Student: How does a binder grip a site that mixes exposed hydrocarbon with charged side chains and polar backbone?

Tutor: It has to cover the greasy parts while repaying polar groups for the water they lose. Here a nanobody faces that problem on a CBS domain-containing protein from Rhodobacterales. All structures and binding outcomes are computational estimates, and none has been measured.

Student: These are the sequences, each numbered sequentially rather than by an antibody scheme.

Target: MRDVHQIMQSDVTIITPDTTAQAVAALMQARNIGFVPVCENRRPVGVVTDRDIVLRLMCRTGLGADMSVGQIMSEPVITCRADDSISHGAGIMGDYQIRRLIVCDDDGQIVGILSLGDIARDVCEKTAGETLGEIVEFR

Starting binder, our first baseline: QVQLVESGGGLVQAGGSLRLSCAASGFTFSTRSMYWYRQAPGKEREWVAAISGYRSLPEYADSVKGRFTISRDNAKNTVYLQMNSLKPEDTAVYYCYVYPRGDYWGQGTQVTVSA

Folding the sequences together gives this model.
Amino acid sequence: MRDVHQIMQSDVTIITPDTTAQAVAALMQARNIGFVPVCENRRPVGVVTDRDIVLRLMCRTGLGADMSVGQIMSEPVITCRADDSISHGAGIMGDYQIRRLIVCDDDGQIVGILSLGDIARDVCEKTAGETLGEIVEFR
Amino acid sequence: QVQLVESGGGLVQAGGSLRLSCAASGFTFSTRSMYWYRQAPGKEREWVAAISGYRSLPEYADSVKGRFTISRDNAKNTVYLQMNSLKPEDTAVYYCYVYPRGDYWGQGTQVTVSA
């Protein structure tokens, strides 16, 4: 069975808590991502999503694009270890009802992001075409 | 169930001070940003101050910067607003606010600043 580090996205865009919402939104647009870990000295302290920006900032009276992500990020950070099994990572996602985990090394520093899509791709390599094709197109 | 209870409002003369408190329950207080808003008669609710869960970092609306100080006590699940050098235009109902999984507002506390 593969470990998390073998399937995770290791090219991770991170920001600090003092990064403005405007700067993070520009970064999300430039990198075509909707999920950004917030770190201090490469240690995750929160996550911010495009949904967080919409719901926690843009939909709130008086909050502006210069608000720091530290005010809108989600805590606590849900993590797993790089050497955890994929099954363990999937279990955490189910338990917390989340689609992404921050992956840390033994020192607690971020080394990647594991997504439900990463897991689904690994499953599809083992069971050729069975997963999403079986549910059928929802048209 | 999320609850927010404000206290400390009252009548004060211009130049005076008040300290508002907001006791919170029903969510993990220490990890959530807490906000103060206010609403003057005939006006829309406006943001006043925010304080993050992470490192308790404050942010302020320009209109109160330098006069108001937001703080929190995670052991008591309470956020505070110290309001100094009060002006008649600070007269409003002050609301505590949090967004854990939806909008939650306190019932508000009235602050009246007389000339």
């Amino acid at each position: 069975m593969r470990d998390v580090h073998q399937i995770m996205q290791s090219d991770v865009t991170i920001i600090t808590p003092d990064t403005t919402a405007q700067a993070v939104a520009a970064l999300m647009q430039a990198r075509n991502i909707g999920f950004v870990p917030v770190c201090e000295n490469r240690r995750p302290v929160g996550v911010v999503t495009d949904r967080d920006i919409v719901l926690r900032l843009m939909c709130r009276t008086g909050l502006g694009a210069d608000m720091s992500v530290g005010q809108i990020m989600s805590e606590p950070v849900i993590t797993c270890r790089a050497d955890d099994s994929i099954s363990h990572g999937a279990g955490i996602m189910g338990d917390y009802q989340i689609r992404r985990l921050i992956v840390c090394d033994d020192d607690g520093q971020i080394v990647g992001i594991l997504s439900l899509g990463d897991i689904a791709r690994d499953v599809c390599e083992k069971t050729a075409g069975e997963t999403l094709g079986e549910i059928v197109e929802f048209r | 169930q999320v609850q927010l209870v404000e206290s400390g409002g009252g009548l004060v003369q211009a130049g005076g001070s008040l300290r508002l408190s907001c006791a919170a329950s029903g969510f993990t207080f220490s990890t959530r940003s807490m906000y103060w808003y206010r609403q003057a008669p005939g006006k829309e609710r406006e943001w006043v101050a925010a304080i993050s869960g992470y490192r308790s970092l404050p942010e302020y609306a320009d209109s109160v910067k330098g006069r108001f100080t937001i703080s929190r006590d995670n052991a008591k699940n309470t956020v505070y607003l110290q309001m100094n050098s009060l002006k008649p235009e600070d007269t409003a109902v002050y609301y505590c606010y949090v967004y854990p999984r939806g909008d939650y507002w306190g019932q508000g506390t009235q602050v009246t600043v007389s000339a």

Round one puts alanine in place of the binder's Ser52, arginine in place of Gly53 and histidine in place of Tyr99. Does it hold on as well?

Tutor: No, far less well, by prediction. In the baseline, CDR2's Ser52 hydrogen-bonds through its backbone to target Gln71, Gly53 grazes target Glu75, and CDR3's Tyr99 rests against target Leu55, Arg56 and Arg60. The variant has no reliable placement, so its contacts are unknown.

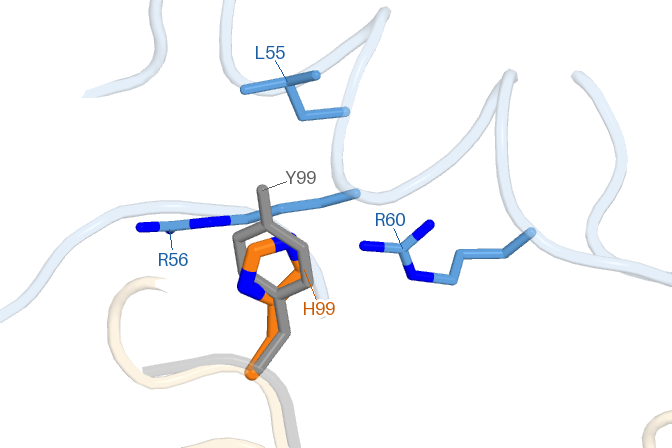
Histidine in place of Tyr99, overlaid on the earlier pose near Leu55, Arg56 and Arg60, with the old side chain gray, the new orange and target residues blue. The close-ups each come from a single predicted structure, whose polar contacts are dashed; some don't hold up in repeat predictions, and the text doesn't count them.

Student: With glycine in place of both Ser33 and Asp103, is binding tighter or looser?

Tutor: Far looser, in the model. CDR1's Ser33 hydrogen-bonds to target Gln71, and CDR3's Asp103 forms a salt bridge with target Arg60. Glycine offers neither side-chain interaction, which may explain why no dependable pose emerges.

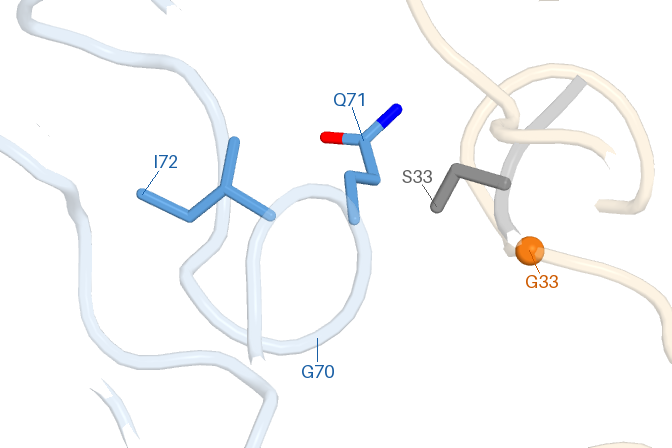
Glycine in place of Ser33, near target Gly70, Gln71 and Ile72.

Student: Is binding better with tyrosine in place of Thr31 and phenylalanine in place of Tyr35?

Tutor: Yes, it is predicted to be far better, and this becomes the baseline. In CDR1, Tyr31 extends threonine's contact with target Glu75 to Pro76. Phe35 gives up a hydrogen bond to the target's Gln71 backbone and only brushes Leu63, Met67 and Gln71. Binder Tyr99 now bonds to that backbone but leaves Arg60, while binder Ala50 meets Gln71. Rings plausibly suit the proline and the greasy patch, though neither substitution is isolated.

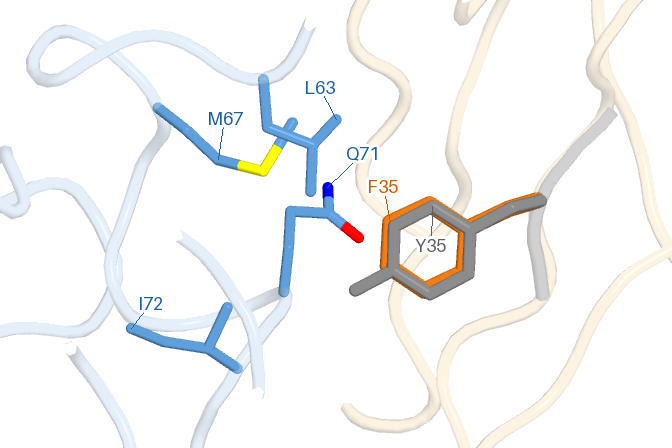
Phenylalanine in place of Tyr35, near target Leu63, Met67, Gln71 and Ile72.

Student: Tyrosine in place of Phe35, with glycine in place of Ser52, binds about like the baseline. True or false?

Tutor: False; computed binding is far worse, with no trustworthy pose. The hydroxyl returns beside target Leu63 and Met67, while glycine may loosen the binder backbone that bonds to Gln71. Either could be responsible.

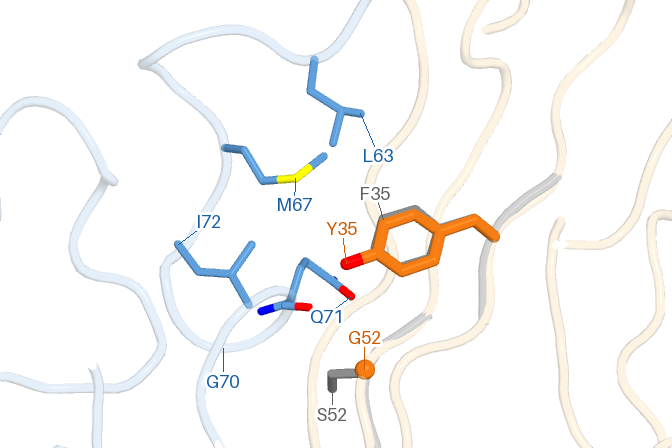
Tyrosine in place of Phe35 and glycine in place of Ser52, overlaid on the earlier pose near target Leu63, Met67 and Gln71.

Student: Does the grip survive phenylalanine in place of both Ile51 and Leu57, plus arginine in place of Gly53?

Tutor: No, the predicted grip is far weaker and the placement uncertain. Binder Ile51 skims target Gln71, and Leu57 bonds to it through the backbone. Enlarging these residues and Gly53 may crowd CDR2.

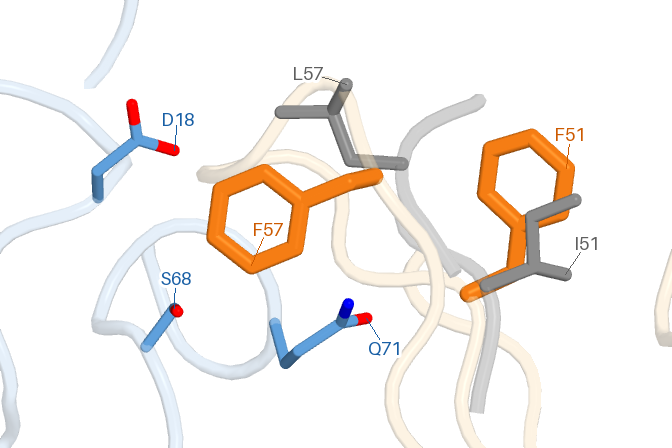
Phenylalanine in place of Ile51 and Leu57, overlaid on the earlier pose near target Asp18, Ser68 and Gln71.

Student: Tighter or looser with tyrosine in place of Gly53 and tryptophan in place of Tyr54?

Tutor: Much looser, as modelled, without a credible pose. CDR2's Tyr54 covers target Pro17, Val45 and Met73, and its backbone bonds to Glu75. Neighbouring bulky rings may not fit there.

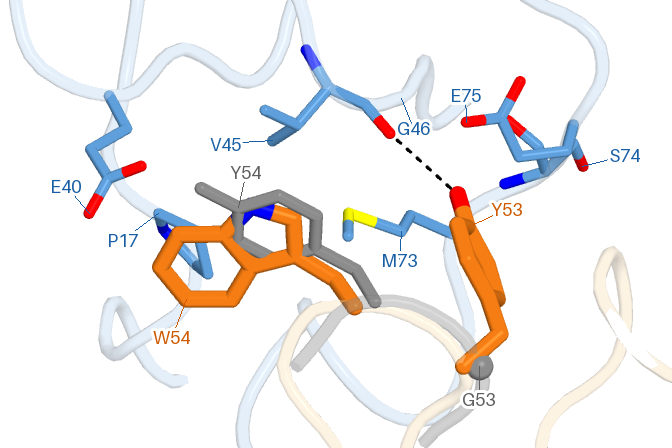
Tyrosine in place of Gly53 and tryptophan in place of Tyr54, near target Pro17, Val45, Met73 and Glu75.

Student: Does histidine in place of Arg55, with arginine in place of Tyr99, improve binding?

Tutor: No, it is expected to be far worse, and the pose is unresolved. CDR2's Arg55 pairs with target Glu40, a salt bridge that mostly neutral histidine would struggle to keep. Arg99 would also bring positive charge to where tyrosine lies against target Arg56.

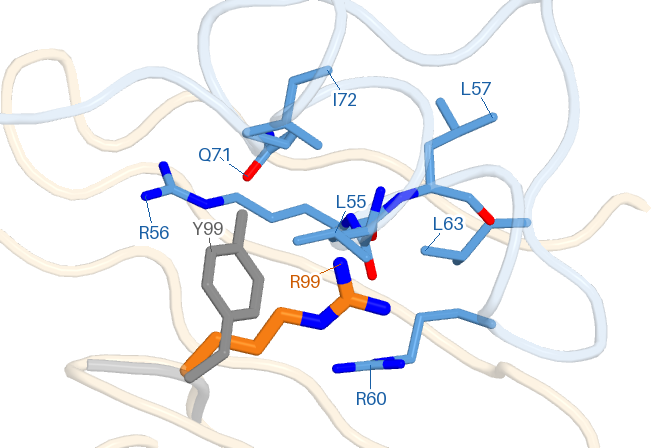
Arginine in place of Tyr99, overlaid on the earlier pose near target Arg56, Arg60 and Gln71.

Student: Arginine in place of Leu57 and tryptophan in place of Tyr99 leave binding about equal. True or false?

Tutor: False; predicted binding is better, and both join the baseline. Arg57 keeps the backbone bond to target Gln71 and adds a salt bridge with Asp18. Trp99 loses tyrosine's bond to Gln71 but lies against target Ile72 as well as Arg56. The charge pair and the broader ring could each help.

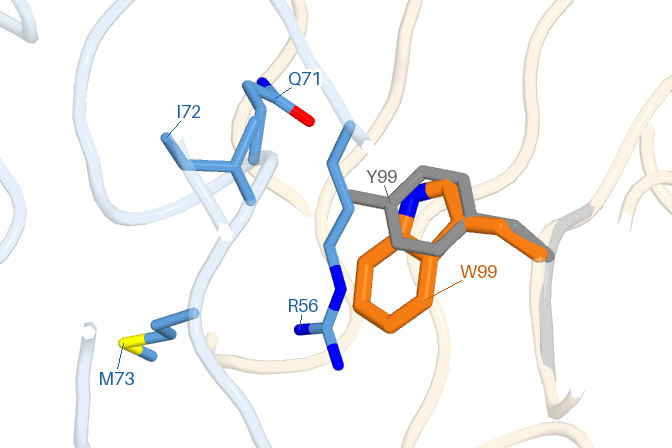
Tryptophan in place of Tyr99, near target Arg56, Gln71, Ile72 and Met73.

Student: Does it hold as well with valine in place of Ser30, leucine in place of Tyr31 and aspartate in place of Glu59?

Tutor: No, far less well in the prediction. Val30 loses serine's faint contact with target Glu75, and Leu31 keeps only Pro76. CDR2's Glu59 hydrogen-bonds to target Ser68 and Gln71, whereas aspartate, a carbon shorter, seems to fall short of them.

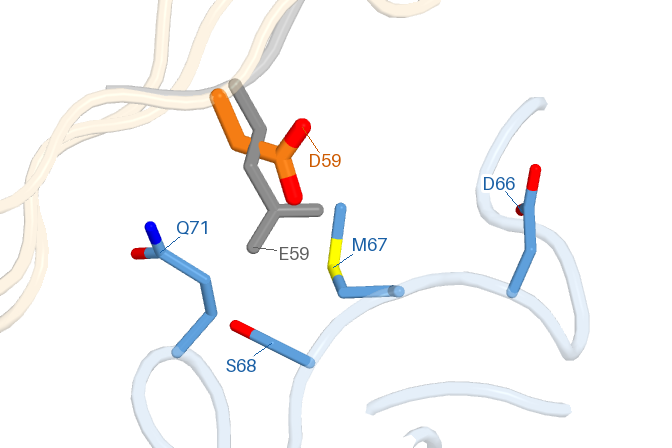
Aspartate in place of Glu59, near target Met67, Ser68 and Gln71.

Student: Tighter or looser with valine in place of Ile51, threonine in place of Gly53 and leucine in place of Tyr97?

Tutor: Far looser, computationally. Val51 still skims target Gln71, Thr53 gains a hydrogen bond to Glu75, and binder Trp99 reaches Arg60. But CDR3's Leu97 loses tyrosine's contact with Arg60, and the bonds from binder Tyr54 to Glu75 and Glu59 to Gln71 disappear. A new bond may come at its neighbours' expense.

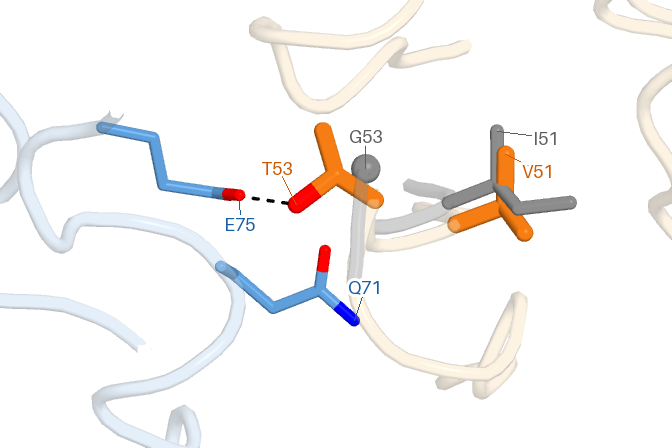
Threonine in place of Gly53 and valine in place of Ile51, near target Gln71 and Glu75.

Student: Is binding better with asparagine in place of Ser52, phenylalanine in place of Tyr54 and valine in place of Trp99?

Tutor: No, it is modelled as far worse, with no convincing placement. Asparagine adds bulk near target Gln71, phenylalanine drops a hydroxyl, and valine probably cannot span target Arg56 and Ile72.

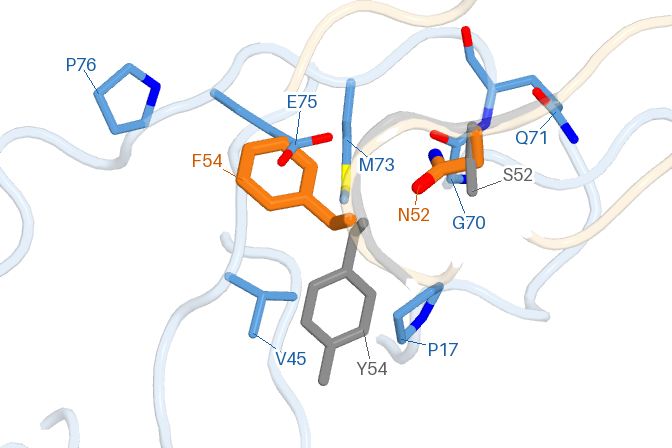
Asparagine in place of Ser52 and phenylalanine in place of Tyr54, overlaid on the earlier pose near target Pro17, Val45 and Gln71.

Student: Tryptophan in place of Glu59, with valine in place of Trp99, matches the baseline. True or false?

Tutor: False; expected binding is far worse and the pose doubtful. The carboxylate serving target Ser68 and Gln71 is gone, as is the ring against Arg56. Both losses could matter.

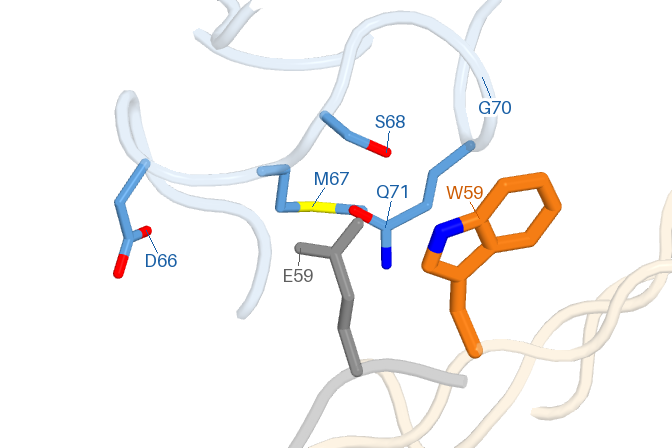
Tryptophan in place of Glu59, near target Met67, Ser68 and Gln71.

Student: Does it keep its hold with tryptophan in place of Tyr31 and glycine in place of both Ser52 and Pro58?

Tutor: No, the computed hold is far weaker, with no settled pose. Ser52 and Pro58 adjoin target Gln71, and glycines may make CDR2 too floppy there. The larger ring's fit against target Pro76 cannot be judged separately.

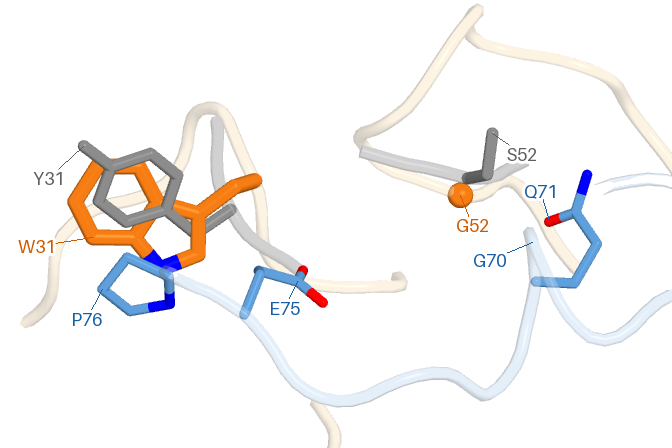
Tryptophan in place of Tyr31 and glycine in place of Ser52, near target Gln71, Glu75 and Pro76.

Student: Tighter or looser with proline in place of Tyr31, aspartate in place of Tyr54 and alanine in place of Arg57?

Tutor: Much looser, by prediction, and not reliably placed. This removes the rings covering target Pro76 and Val45, along with the partner for Asp18. Binder Asp54 might also repel target Glu40.

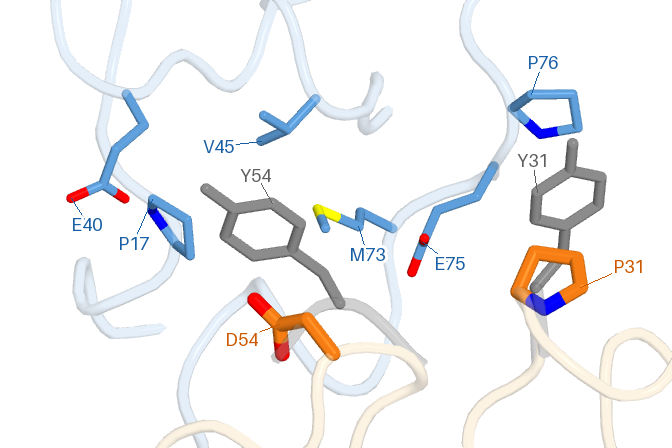
Proline in place of Tyr31 and aspartate in place of Tyr54, overlaid on the earlier pose near target Glu40, Val45 and Pro76.

Student: Is binding better with serine in place of Tyr97, isoleucine in place of Val98 and glycine in place of Pro100?

Tutor: Better, yes, in the model, so these CDR3 substitutions enter the baseline. Ser97 hydrogen-bonds to target Arg60 where tyrosine leaned on it, Ile98 now brushes it, and Gly100, like proline, makes no lasting contact. Binder Trp99 and Asp103 close against Arg60, and Trp99 trades Ile72 for a bond to the Gln71 backbone. Although binder Arg32 loses a bond to Glu75, the loop seems to fit Arg60 better.

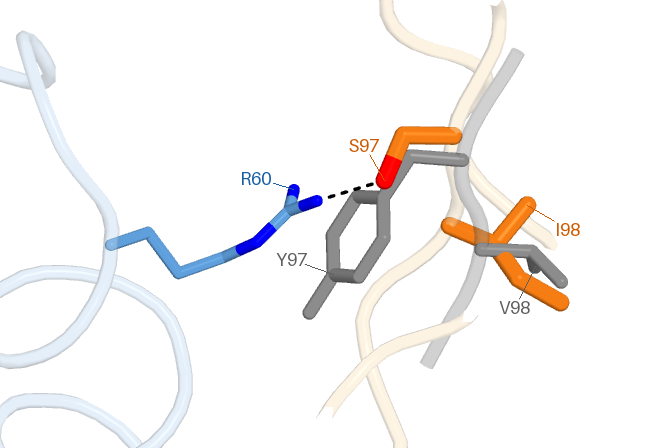
Serine in place of Tyr97 and isoleucine in place of Val98, beside target Arg60.

Student: Aspartate in place of Ser33 and glycine in place of Tyr54 make little difference. True or false?

Tutor: False; predicted binding is far worse, with no dependable pose. Aspartate normally cannot donate hydrogen bonds as serine can at target Gln71. Glycine removes the ring covering target Pro17, Val45 and Met73 and the hydroxyl available to Glu40.

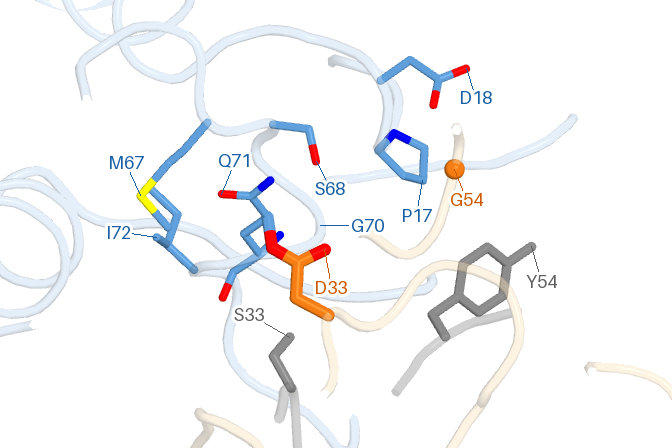
Aspartate in place of Ser33 and glycine in place of Tyr54, with target Pro17, Asp18 and Gln71.

Student: Does it hold as well with methionine in place of Phe35 and lysine in place of Gly53?

Tutor: No, the modelled hold is far weaker and the placement unclear. Phe35 by now sits against target Leu63 and Met67, where flexible methionine may fit less snugly. Lysine could in principle pair with target Glu75, but may lack room.

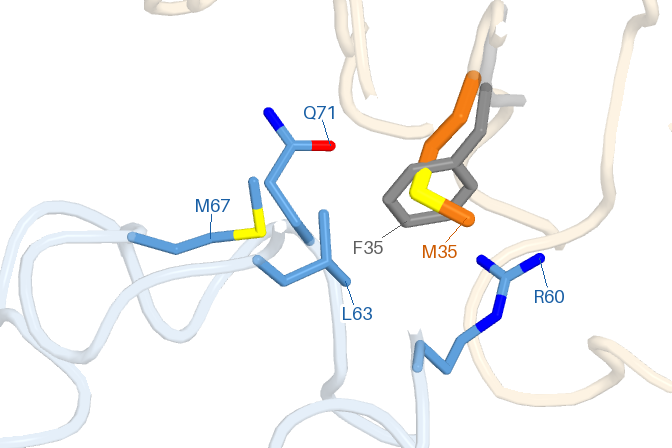
Methionine in place of Phe35, overlaid on the earlier pose near target Leu63, Met67 and Gln71.

Student: Tighter or looser with tyrosine in place of Phe35 and phenylalanine in place of Asp103?

Tutor: Far looser, as computed. Tyr35 keeps target Leu63, loses Met67, and bonds to Arg56 and the Gln71 backbone. Phe103 touches target Thr61, but the Arg60 salt bridge is gone. Binder Ser97 and Trp99 also release Arg60, and Trp99 gains Leu55 while losing its Gln71 bond. The new contacts apparently cannot compensate.

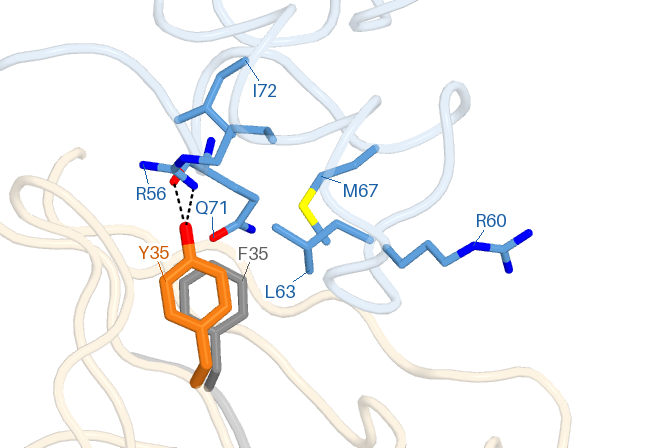
Tyrosine in place of Phe35, near target Arg56, Leu63, Met67 and Gln71.

Student: Which design is best overall?

Tutor: The one from round fifteen, which also carries the substitutions from rounds three and eight. It has a confidently modelled interface and is predicted to bind far better than the start.

Final binder: QVQLVESGGGLVQAGGSLRLSCAASGFTFSYRSMFWYRQAPGKEREWVAAISGYRSRPEYADSVKGRFTISRDNAKNTVYLQMNSLKPEDTAVYYCSIWGRGDYWGQGTQVTVSA

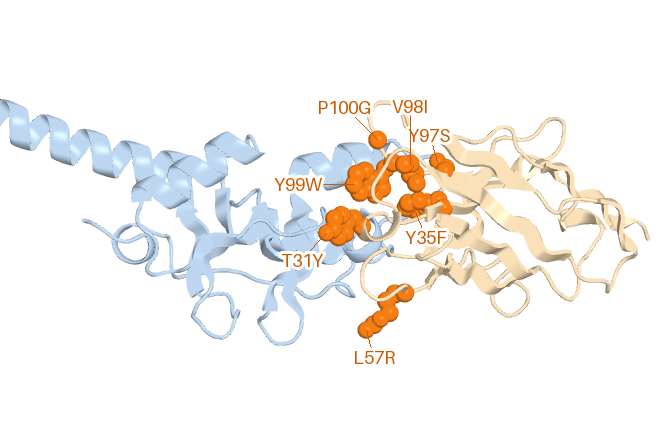
The final complex, with the target pale blue, the binder pale orange and side chains that differ from the start as orange spheres.

Student: What does this target want from a binder?

Tutor: The predictions favor polar partners around target Gln71: small Ser33, long Glu59, and the backbones of Ser52 and Arg57. They favor aromatic cover, with Tyr31 on target Pro76, Phe35 and framework Trp47 on Leu63 and Met67, and Tyr54 on Pro17, Val45 and Met73. Target Arg60 suits an enclosure of hydrogen-bonding Ser97, broad Trp99 and acidic Asp103, while target Asp18 suits basic Arg57.

Substitutions always come in groups here, so individual preferences remain inferences. Still, the predictions argue against giving binder Gly53 a side chain, replacing Ser33, Ser52, Tyr54 or Glu59, putting a small or basic residue at position 99, or removing the negative charge facing target Arg60.